# Nanobody mutations at the interface with an OmpA-like domain

The target is a bacterial OmpA-like domain-containing protein.

Target sequence: MIDLPADILFDFDKAILRADAEQSLRKAAELLGSYPTAPVKVNGHTDGKGSDAYNDPLSLRRAQAVATWLKKNSGRGSTVAGLGKRRPVADNANADGSDNPDGRQRNRRVEIVIQPAAPKAATQE

Starting nanobody, numbered sequentially along the chain: QVQLQESGGGLVQAGGSLRLSCAASAANFSSYDMGWYRQAPGKERAAAAAAFSDGETVAADSVKGRFTISRDNAKNTVYLQMNSLKPEDTAVYYCAAWLEEDKDYGYWGQGTQVTVSS

Predicted starting complex, target first:
């Protein structure tokens, strides 16, 4: 699993890849090359700010931008999902209820997941 | 304040088509992003397609090529044309609206049931 911070990939609240995102995306593509037959899923995530109505389509749009880049630049196909704010990896707020910007930044991410492989050689022998 | 009302759901055989409509009561409808979401039994509600106020659309991979979202700003209405329906498309479909500048607050319709029989 490869986590890419959204702030490196996109401008605030946008889904168009920044020009300088390419370095991180090329490193991700190199790692995927080590698993050439595994299915790949690209999951978009947001922080906890905003409604599900706002966050789900944003996360989907971001995941699609990454998946499109991978297909165009490495030939690797993937499936996409927008998970909105439902799968945090860090607390969006501190225990006292105050905002946690560092946690929110960690939650703003695109995951590139190497799926559990289908049996590799059942049909290739 | 926005109120949303879905219509057009129902029972359809696999391979069939339906067109969902969502009528919105909004003074500045063209400024809203709009979307169709669905919740199948036992699953989380998830976006199926969205039409942003800037004219861009997105669709989940599971419906891409089969579902088309569109909007008619003159009628304050967003549509979901659903073609080549499959039993796995069975769900309650919800219309939603939101503004980028007010992302903490989204408006939801009551939902309309779509059932696809094999």
């Amino acid at each position: 699993m490869i986590d890419l911070p959204a702030d490196i990939l996109f401008d605030f609240d946008k889904a168009i890849l920044r020009a300088d995102a390419e370095q991180s995306l090329r490193k991700a593509a190199e790692l995927l090359g080590s698993y050439p037959t595994a299915p790949v899923k690209v999951n978009g995530h947001t922080d906890g700010k905003g409604s599900d109505a706002y966050n789900d389509p944003l996360s989907l749009r971001r995941a699609q931008a990454v998946a499109t880049w991978l297909k165009k630049n490495s030939g690797r196909g993937s499936t996409v999902a927008g998970l909105g704010k439902r799968r945090p990896v860090a607390d969006n707020a501190n225990a006292d209820g105050s905002d946690n910007p560092d946690g929110r930044q960690r939650n703003r991410r695109v995951e590139i997941v190497i799926q559990p492989a289908a049996p590799k050689a059942a049909t290739q022998e | 304040q926005v109120q949303l009302q879905e219509s057009g759901g129902g029972l359809v055989q696999a391979g069939g088509s339906l067109r969902l409509s969502c009528a919105a009561s909004a003074a500045n409808f063209s400024s809203y992003d709009m979307g169709w979401y669905r919740q199948a039994p036992g699953k989380e509600r998830a976006a199926a397609a969205a039409a942003f106020s800037d004219g861009e659309t997105v669709a989940a991979d599971s419906v891409k090529g089969r579902f088309t979202i569109s909007r008619d700003n003159a009628k304050n209405t967003v549509y979901l044309q659903m073609n080549s329906l499959k039993p796995e498309d069975t769900a309650v479909y919800y219309c939603a609206a939101w503004l980028e500048e007010d992302k903490d607050y989204g408006y939801w319709g009551q939902g309309t049931q779509v059932t696809v029989s094999s």

Every structure and change in binding described here is a computational prediction, and none has been observed experimentally.

## CDR2 and CDR3 contacts

The first variant is D54G+D104I. In the starting design, binder D54 in CDR2 forms a salt bridge with target R61, and D104 in CDR3 hydrogen-bonds to the backbone of target G50. The variant is a poorer predicted binder, so the starting design remains the incumbent. No reliable pose emerges. Both mutations remove a carboxylate that had a polar partner, but their effects cannot be separated.

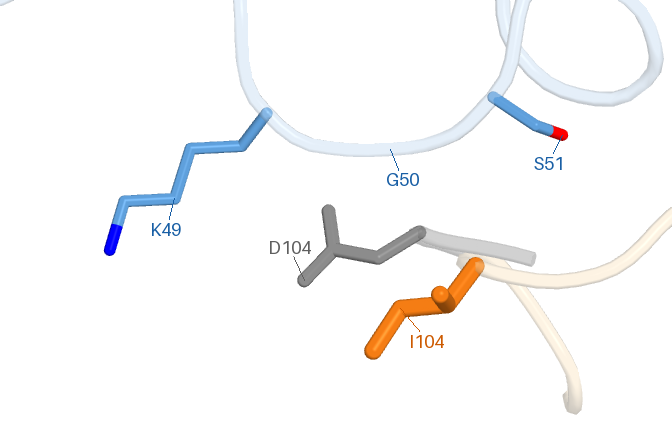
D104I is shown near target K49, G50 and S51, with the old side chain gray, the new one orange and target residues blue. Throughout, dashed lines are the polar contacts of just the one model drawn; the text counts only contacts that most of the models share.

In E56D+G106A, the CDR2 mutation shortens a glutamate that both packs against and ion-pairs with target R61. CDR3 residue G106 only grazes target S51 and A53. The predicted effect is positive, and this variant becomes the incumbent. Both new residues keep their predecessors' contacts, while a few framework contacts disappear, including the salt bridge from binder E44 to target R87. The contacts do not explain the gain, and neither mutation can be credited alone.

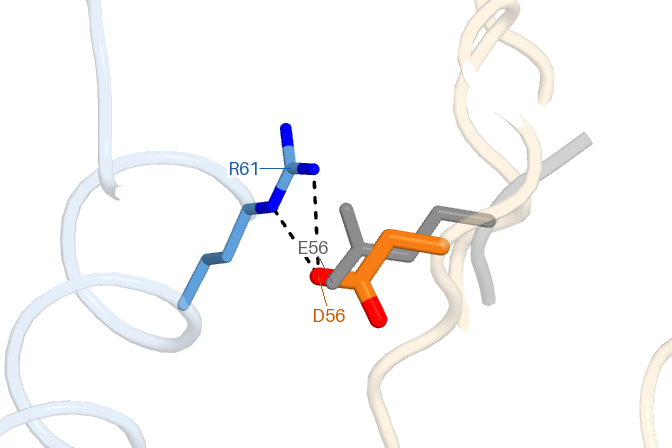
E56D is shown with target R61.

F52M replaces a CDR2 ring that lies against target P57 and R61. This variant is far superior by the score and is carried forward. Methionine only brushes R61; binder D54 loses its salt bridge to that arginine, and binder D56 stops packing on it. In the framework, however, E44 regains target R87 and packs on R86, and the backbone of A47 hydrogen-bonds to target D56. A flexible side chain may let the whole nanobody settle more favorably against the helix.

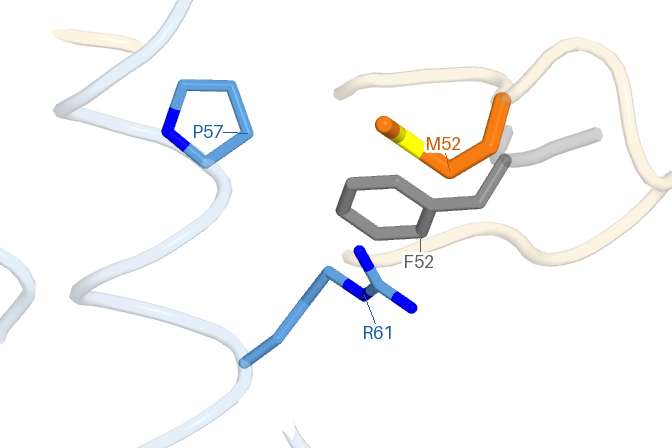
F52M is shown with target P57 and R61.

## The helix face from A53 to R61

W98A removes the CDR3 indole that covers target A53, Y54 and P57. The mutation is predicted to destabilize the complex and is dropped. Alanine still reaches A53 and Y54 but not P57. Binder M52 now touches that proline and binder Y37 packs on target D56, yet these contacts apparently cannot replace the broad nonpolar surface of tryptophan.

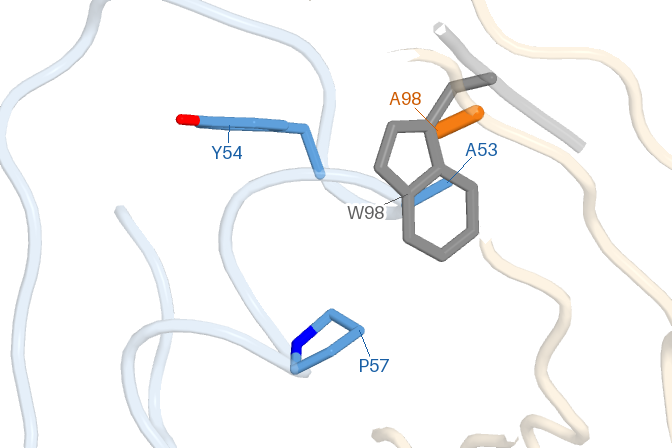
W98A is shown with target A53, Y54 and P57.

V58W+W98Y exchanges the same tryptophan for tyrosine and enlarges CDR2 residue V58, which rests on target L60 and R61. By the model, the variant is much less likely to bind, and it has no dependable pose. An indole may be too large for the valine's space, or tyrosine may cover the helix less well; the pair does not distinguish these possibilities.

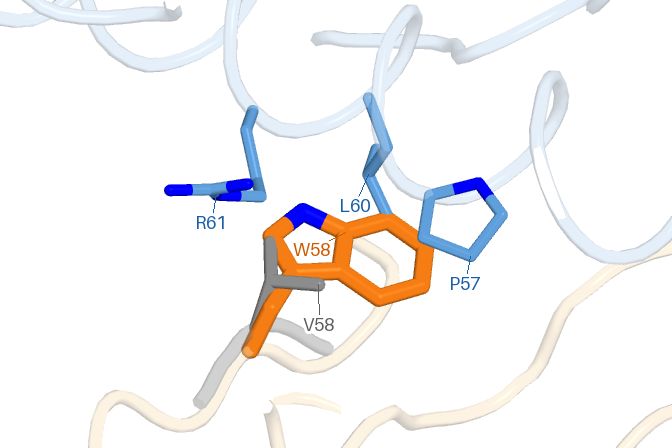
V58W is shown with target P57, L60 and R61, with the variant overlaid on the incumbent's pose.

D56M removes the charge that binder D56 uses to pair with target R61. Predicted binding is essentially unchanged, and the incumbent stays. Methionine finds no consistent partner, while the backbone of binder A59 gains a hydrogen bond to target Q64. The salt bridge may contribute little, or the new bond may offset its loss.

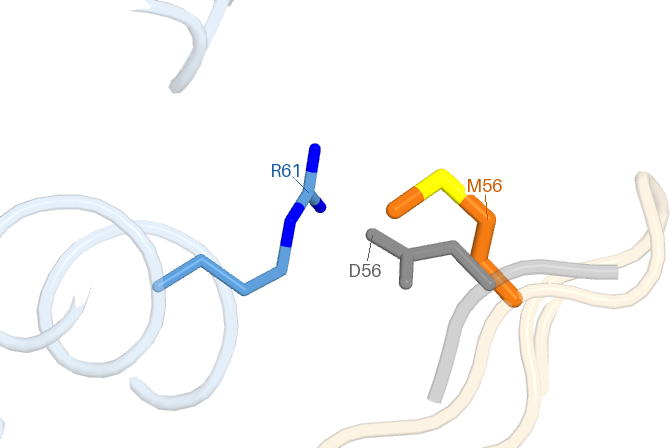
D56M is shown with target R61.

D56G removes the same salt-bridging side chain altogether. The score again shows no clear difference, and aspartate is retained. Glycine makes no lasting target contact, and the bond between binder A59 and target Q64 appears here too. With a long side chain and no side chain faring alike, this position seems to need neither bulk nor a negative charge.

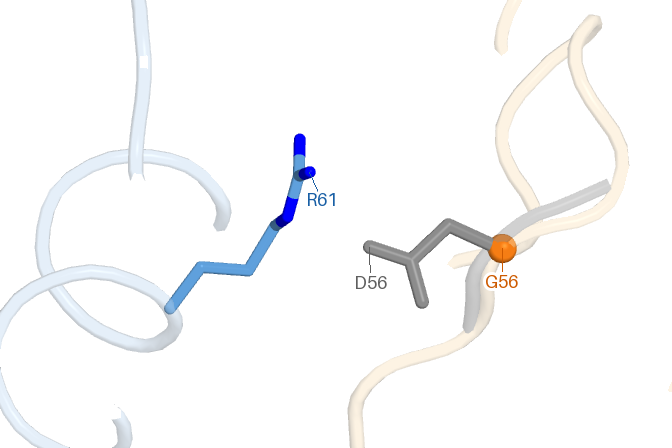
D56G is shown with target R61.

## The loops around D13 and G50

K103Y alters a CDR3 lysine that ion-pairs with target D13, packs on G50 and Y54, and hydrogen-bonds to S51 through its backbone. The predicted effect is neutral, so the mutation is not adopted. Tyrosine gives up the salt bridge, adds packing on target F12 and K49, and preserves the other contacts. Aromatic packing plausibly substitutes for the ion pair, while the backbone bonds are available to either residue.

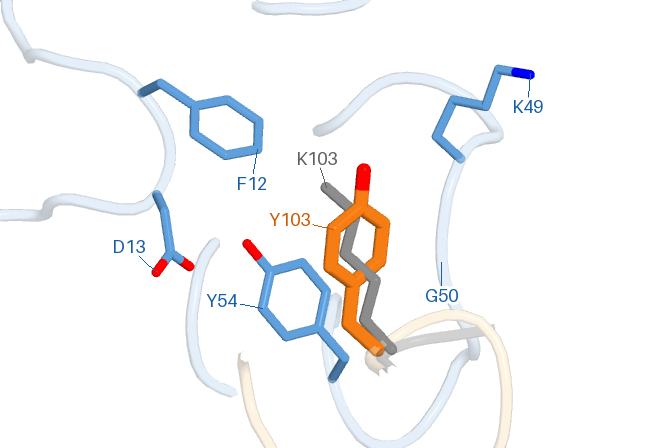
K103Y is shown with target F12, D13, K49, G50 and Y54.

## CDR2 against P57, L60 and R61

A50Y enlarges a CDR2 alanine that sits against target P57. The variant is a much poorer predicted binder and is discarded. The model cannot place it with confidence. A methyl group already reaches the proline, so a phenol ring probably has no room and holds the two surfaces apart.

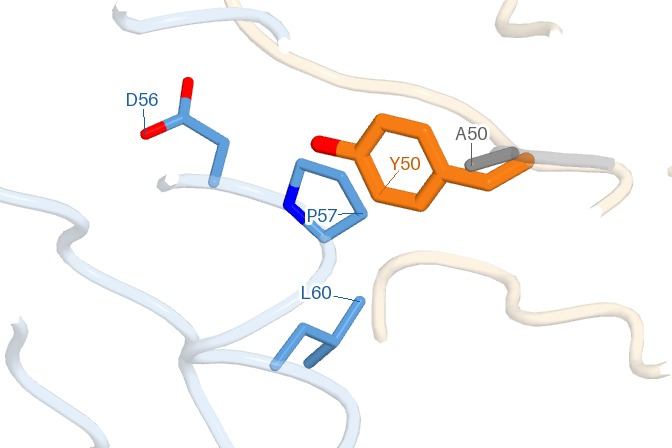
A50Y is shown with target D56, P57 and L60.

D56R reverses the charge of the binder aspartate paired with target R61. The predicted effect is strongly negative, and the incumbent is kept. No trustworthy pose results. Since methionine and glycine are tolerated here, losing the salt bridge is an unlikely explanation; repulsion between the two arginines fits better.

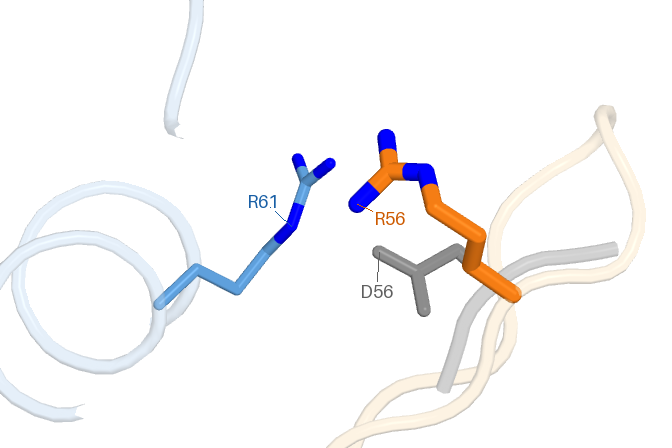
D56R is shown with target R61, with the variant overlaid on the incumbent's pose.

V58D puts a carboxylate in place of the binder valine that packs on target L60 and R61. It is far inferior by the score, yields no reliable pose and is set aside. Although an arginine is nearby, the valine's role appears to be hydrophobic. Burying a charge against leucine would cost hydration that R61 may not repay.

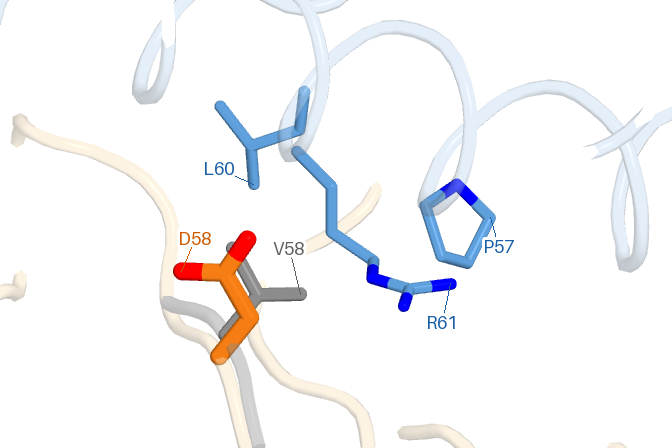
V58D is shown with target P57, L60 and R61, with the variant overlaid on the incumbent's pose.

V58E+D104N places a longer acid at that valine's site and neutralizes binder D104, which hydrogen-bonds to the backbone of target G50. The pair is predicted to destabilize the complex severely and is not kept. Its pose is uncertain. By analogy with V58D, glutamate is the likelier cause, although a contribution from D104N cannot be excluded.

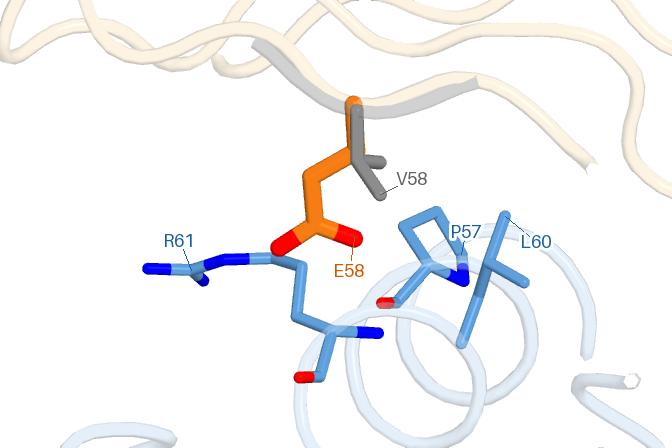
V58E is shown with target P57, L60 and R61, with the variant overlaid on the incumbent's pose.

## CDR3, CDR1 and their neighbors

L99N changes a CDR3 leucine that has no consistent contact with the target. The model makes this variant much less likely to bind, and leucine stays. Asparagine also makes no steady contact, and the backbone hydrogen bond from binder A47 to target D56 is lost. That alone hardly explains so large an effect. Leucine may support the loop conformation that positions binder W98 and K103.

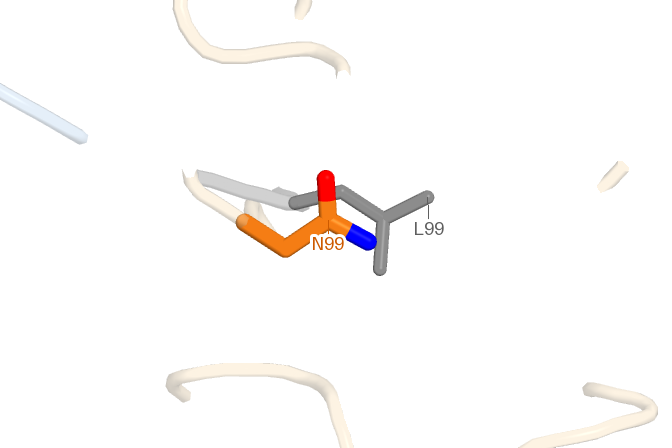
L99N is shown, with no target residue near enough to draw.

D33S removes a charge from a CDR1 position that likewise lacks a steady target contact. The variant is a better predicted binder and becomes the incumbent. Serine does not engage the target either, but binder E100 now packs on target Y54 and no longer lies close to the like-charged target D13. The benefit is probably indirect, with CDR3 adjusting to relieve that repulsion.

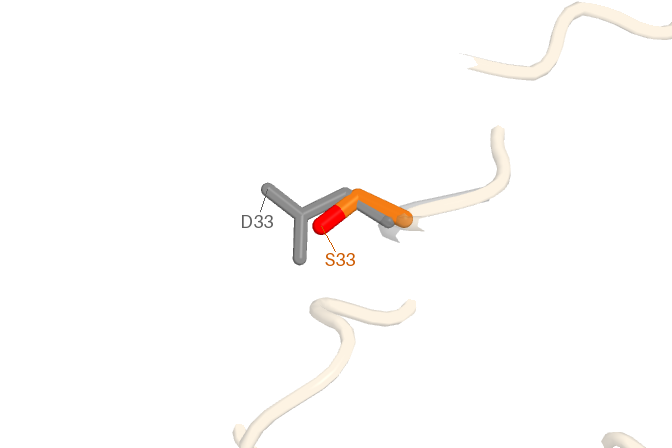
D33S is shown, with no target residue near enough to draw.

V58D+K103D introduces two acids. Binder V58 now packs on target P57, L60 and R61, while K103 holds its salt bridge to target D13 and its contacts with G50, S51 and Y54. The variant is far inferior by the score and is dropped. It has no credible pose. Aspartate at 103 could repel D13, but V58D was already very unfavorable alone, so the cost of K103D remains unknown.

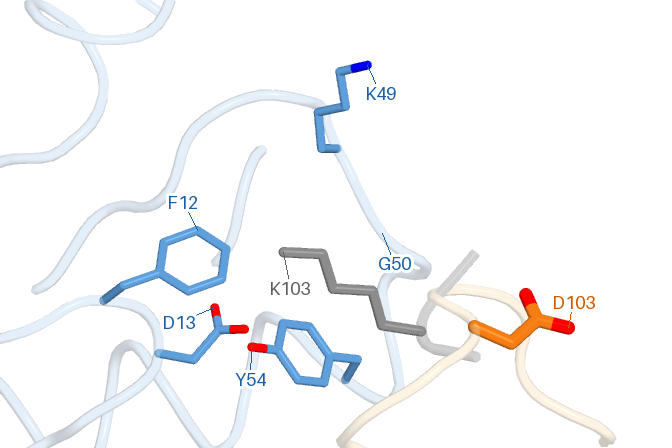
K103D is shown with target F12, D13, K49, G50 and Y54, with the variant overlaid on the incumbent's pose.

M34I exchanges one hydrophobic residue for another in CDR1, where methionine makes no regular target contact. The variant is about as good a predicted binder as the incumbent, which is retained. Isoleucine also stays off the target, and binder A47 shifts its packing from target D56 to P57. This position probably faces the nanobody core, where either side chain can serve.

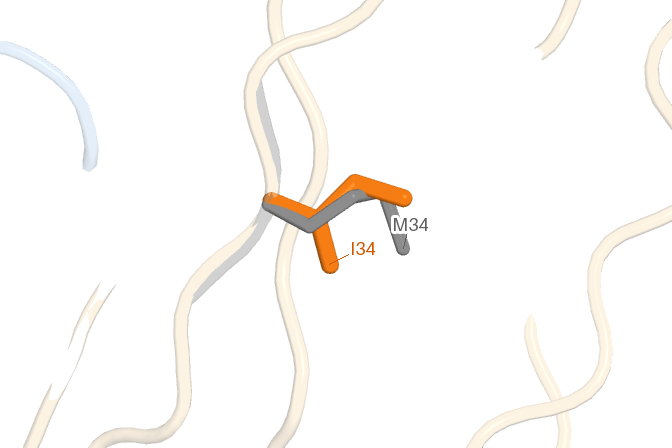
M34I is shown, with no target residue near enough to draw.

W98E substitutes an acid for the binder tryptophan covering target A53, Y54 and P57. The predicted effect is strongly negative, and the mutation is rejected. Unlike W98A, it leaves no reliable pose. Glutamate probably compounds the loss of aromatic packing by placing a charge on a nonpolar patch close to target D52 and D56.

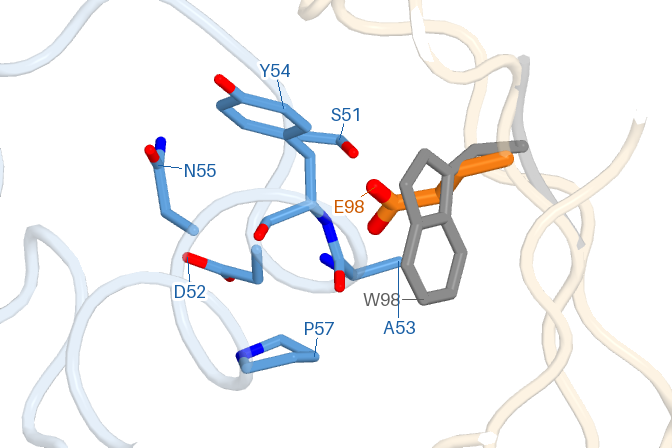
W98E is shown with target S51, D52, A53, Y54, N55 and P57, with the variant overlaid on the incumbent's pose.

## The interface as a whole

The best design carries D33S+F52M+E56D+G106A. It is a far better predicted binder than the starting nanobody, and its interface is modelled with confidence.

Final sequence: QVQLQESGGGLVQAGGSLRLSCAASAANFSSYSMGWYRQAPGKERAAAAAAMSDGDTVAADSVKGRFTISRDNAKNTVYLQMNSLKPEDTAVYYCAAWLEEDKDYAYWGQGTQVTVSS

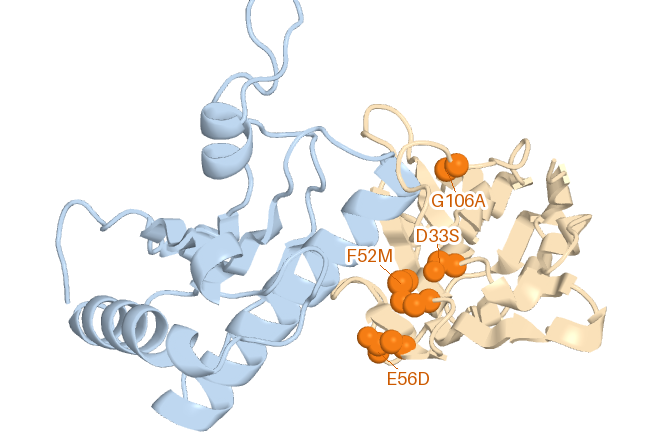
The final complex is shown with the target pale blue, the binder pale orange and the mutated side chains as orange spheres.

The predictions favor close nonpolar packing along the target helix at A53, Y54, P57, L60 and R61. On the binder, that means a large aromatic at 98, a small residue at 50 and a compact hydrophobic one at 58, with flexible methionine preferred to phenylalanine at 52. Behind the contact surface, leucine is favored over asparagine at 99 and serine over aspartate at 33.

Polar contacts surround this patch. Binder K103 and D104 hydrogen-bond to target S51 and G50, respectively, and position 103 accepts lysine or tyrosine. Framework residues Y37, E44, A47, D61 and K64 engage target A53, R86 and R87, D56, V80 and Q64, respectively, although none is tested by mutation. The salt bridges from binder positions 56 and 103 each appear replaceable.

The changes to avoid, by the model, are a bulky residue at binder position 50, an acid at 58 or 98, and a positive charge at 56 facing target R61.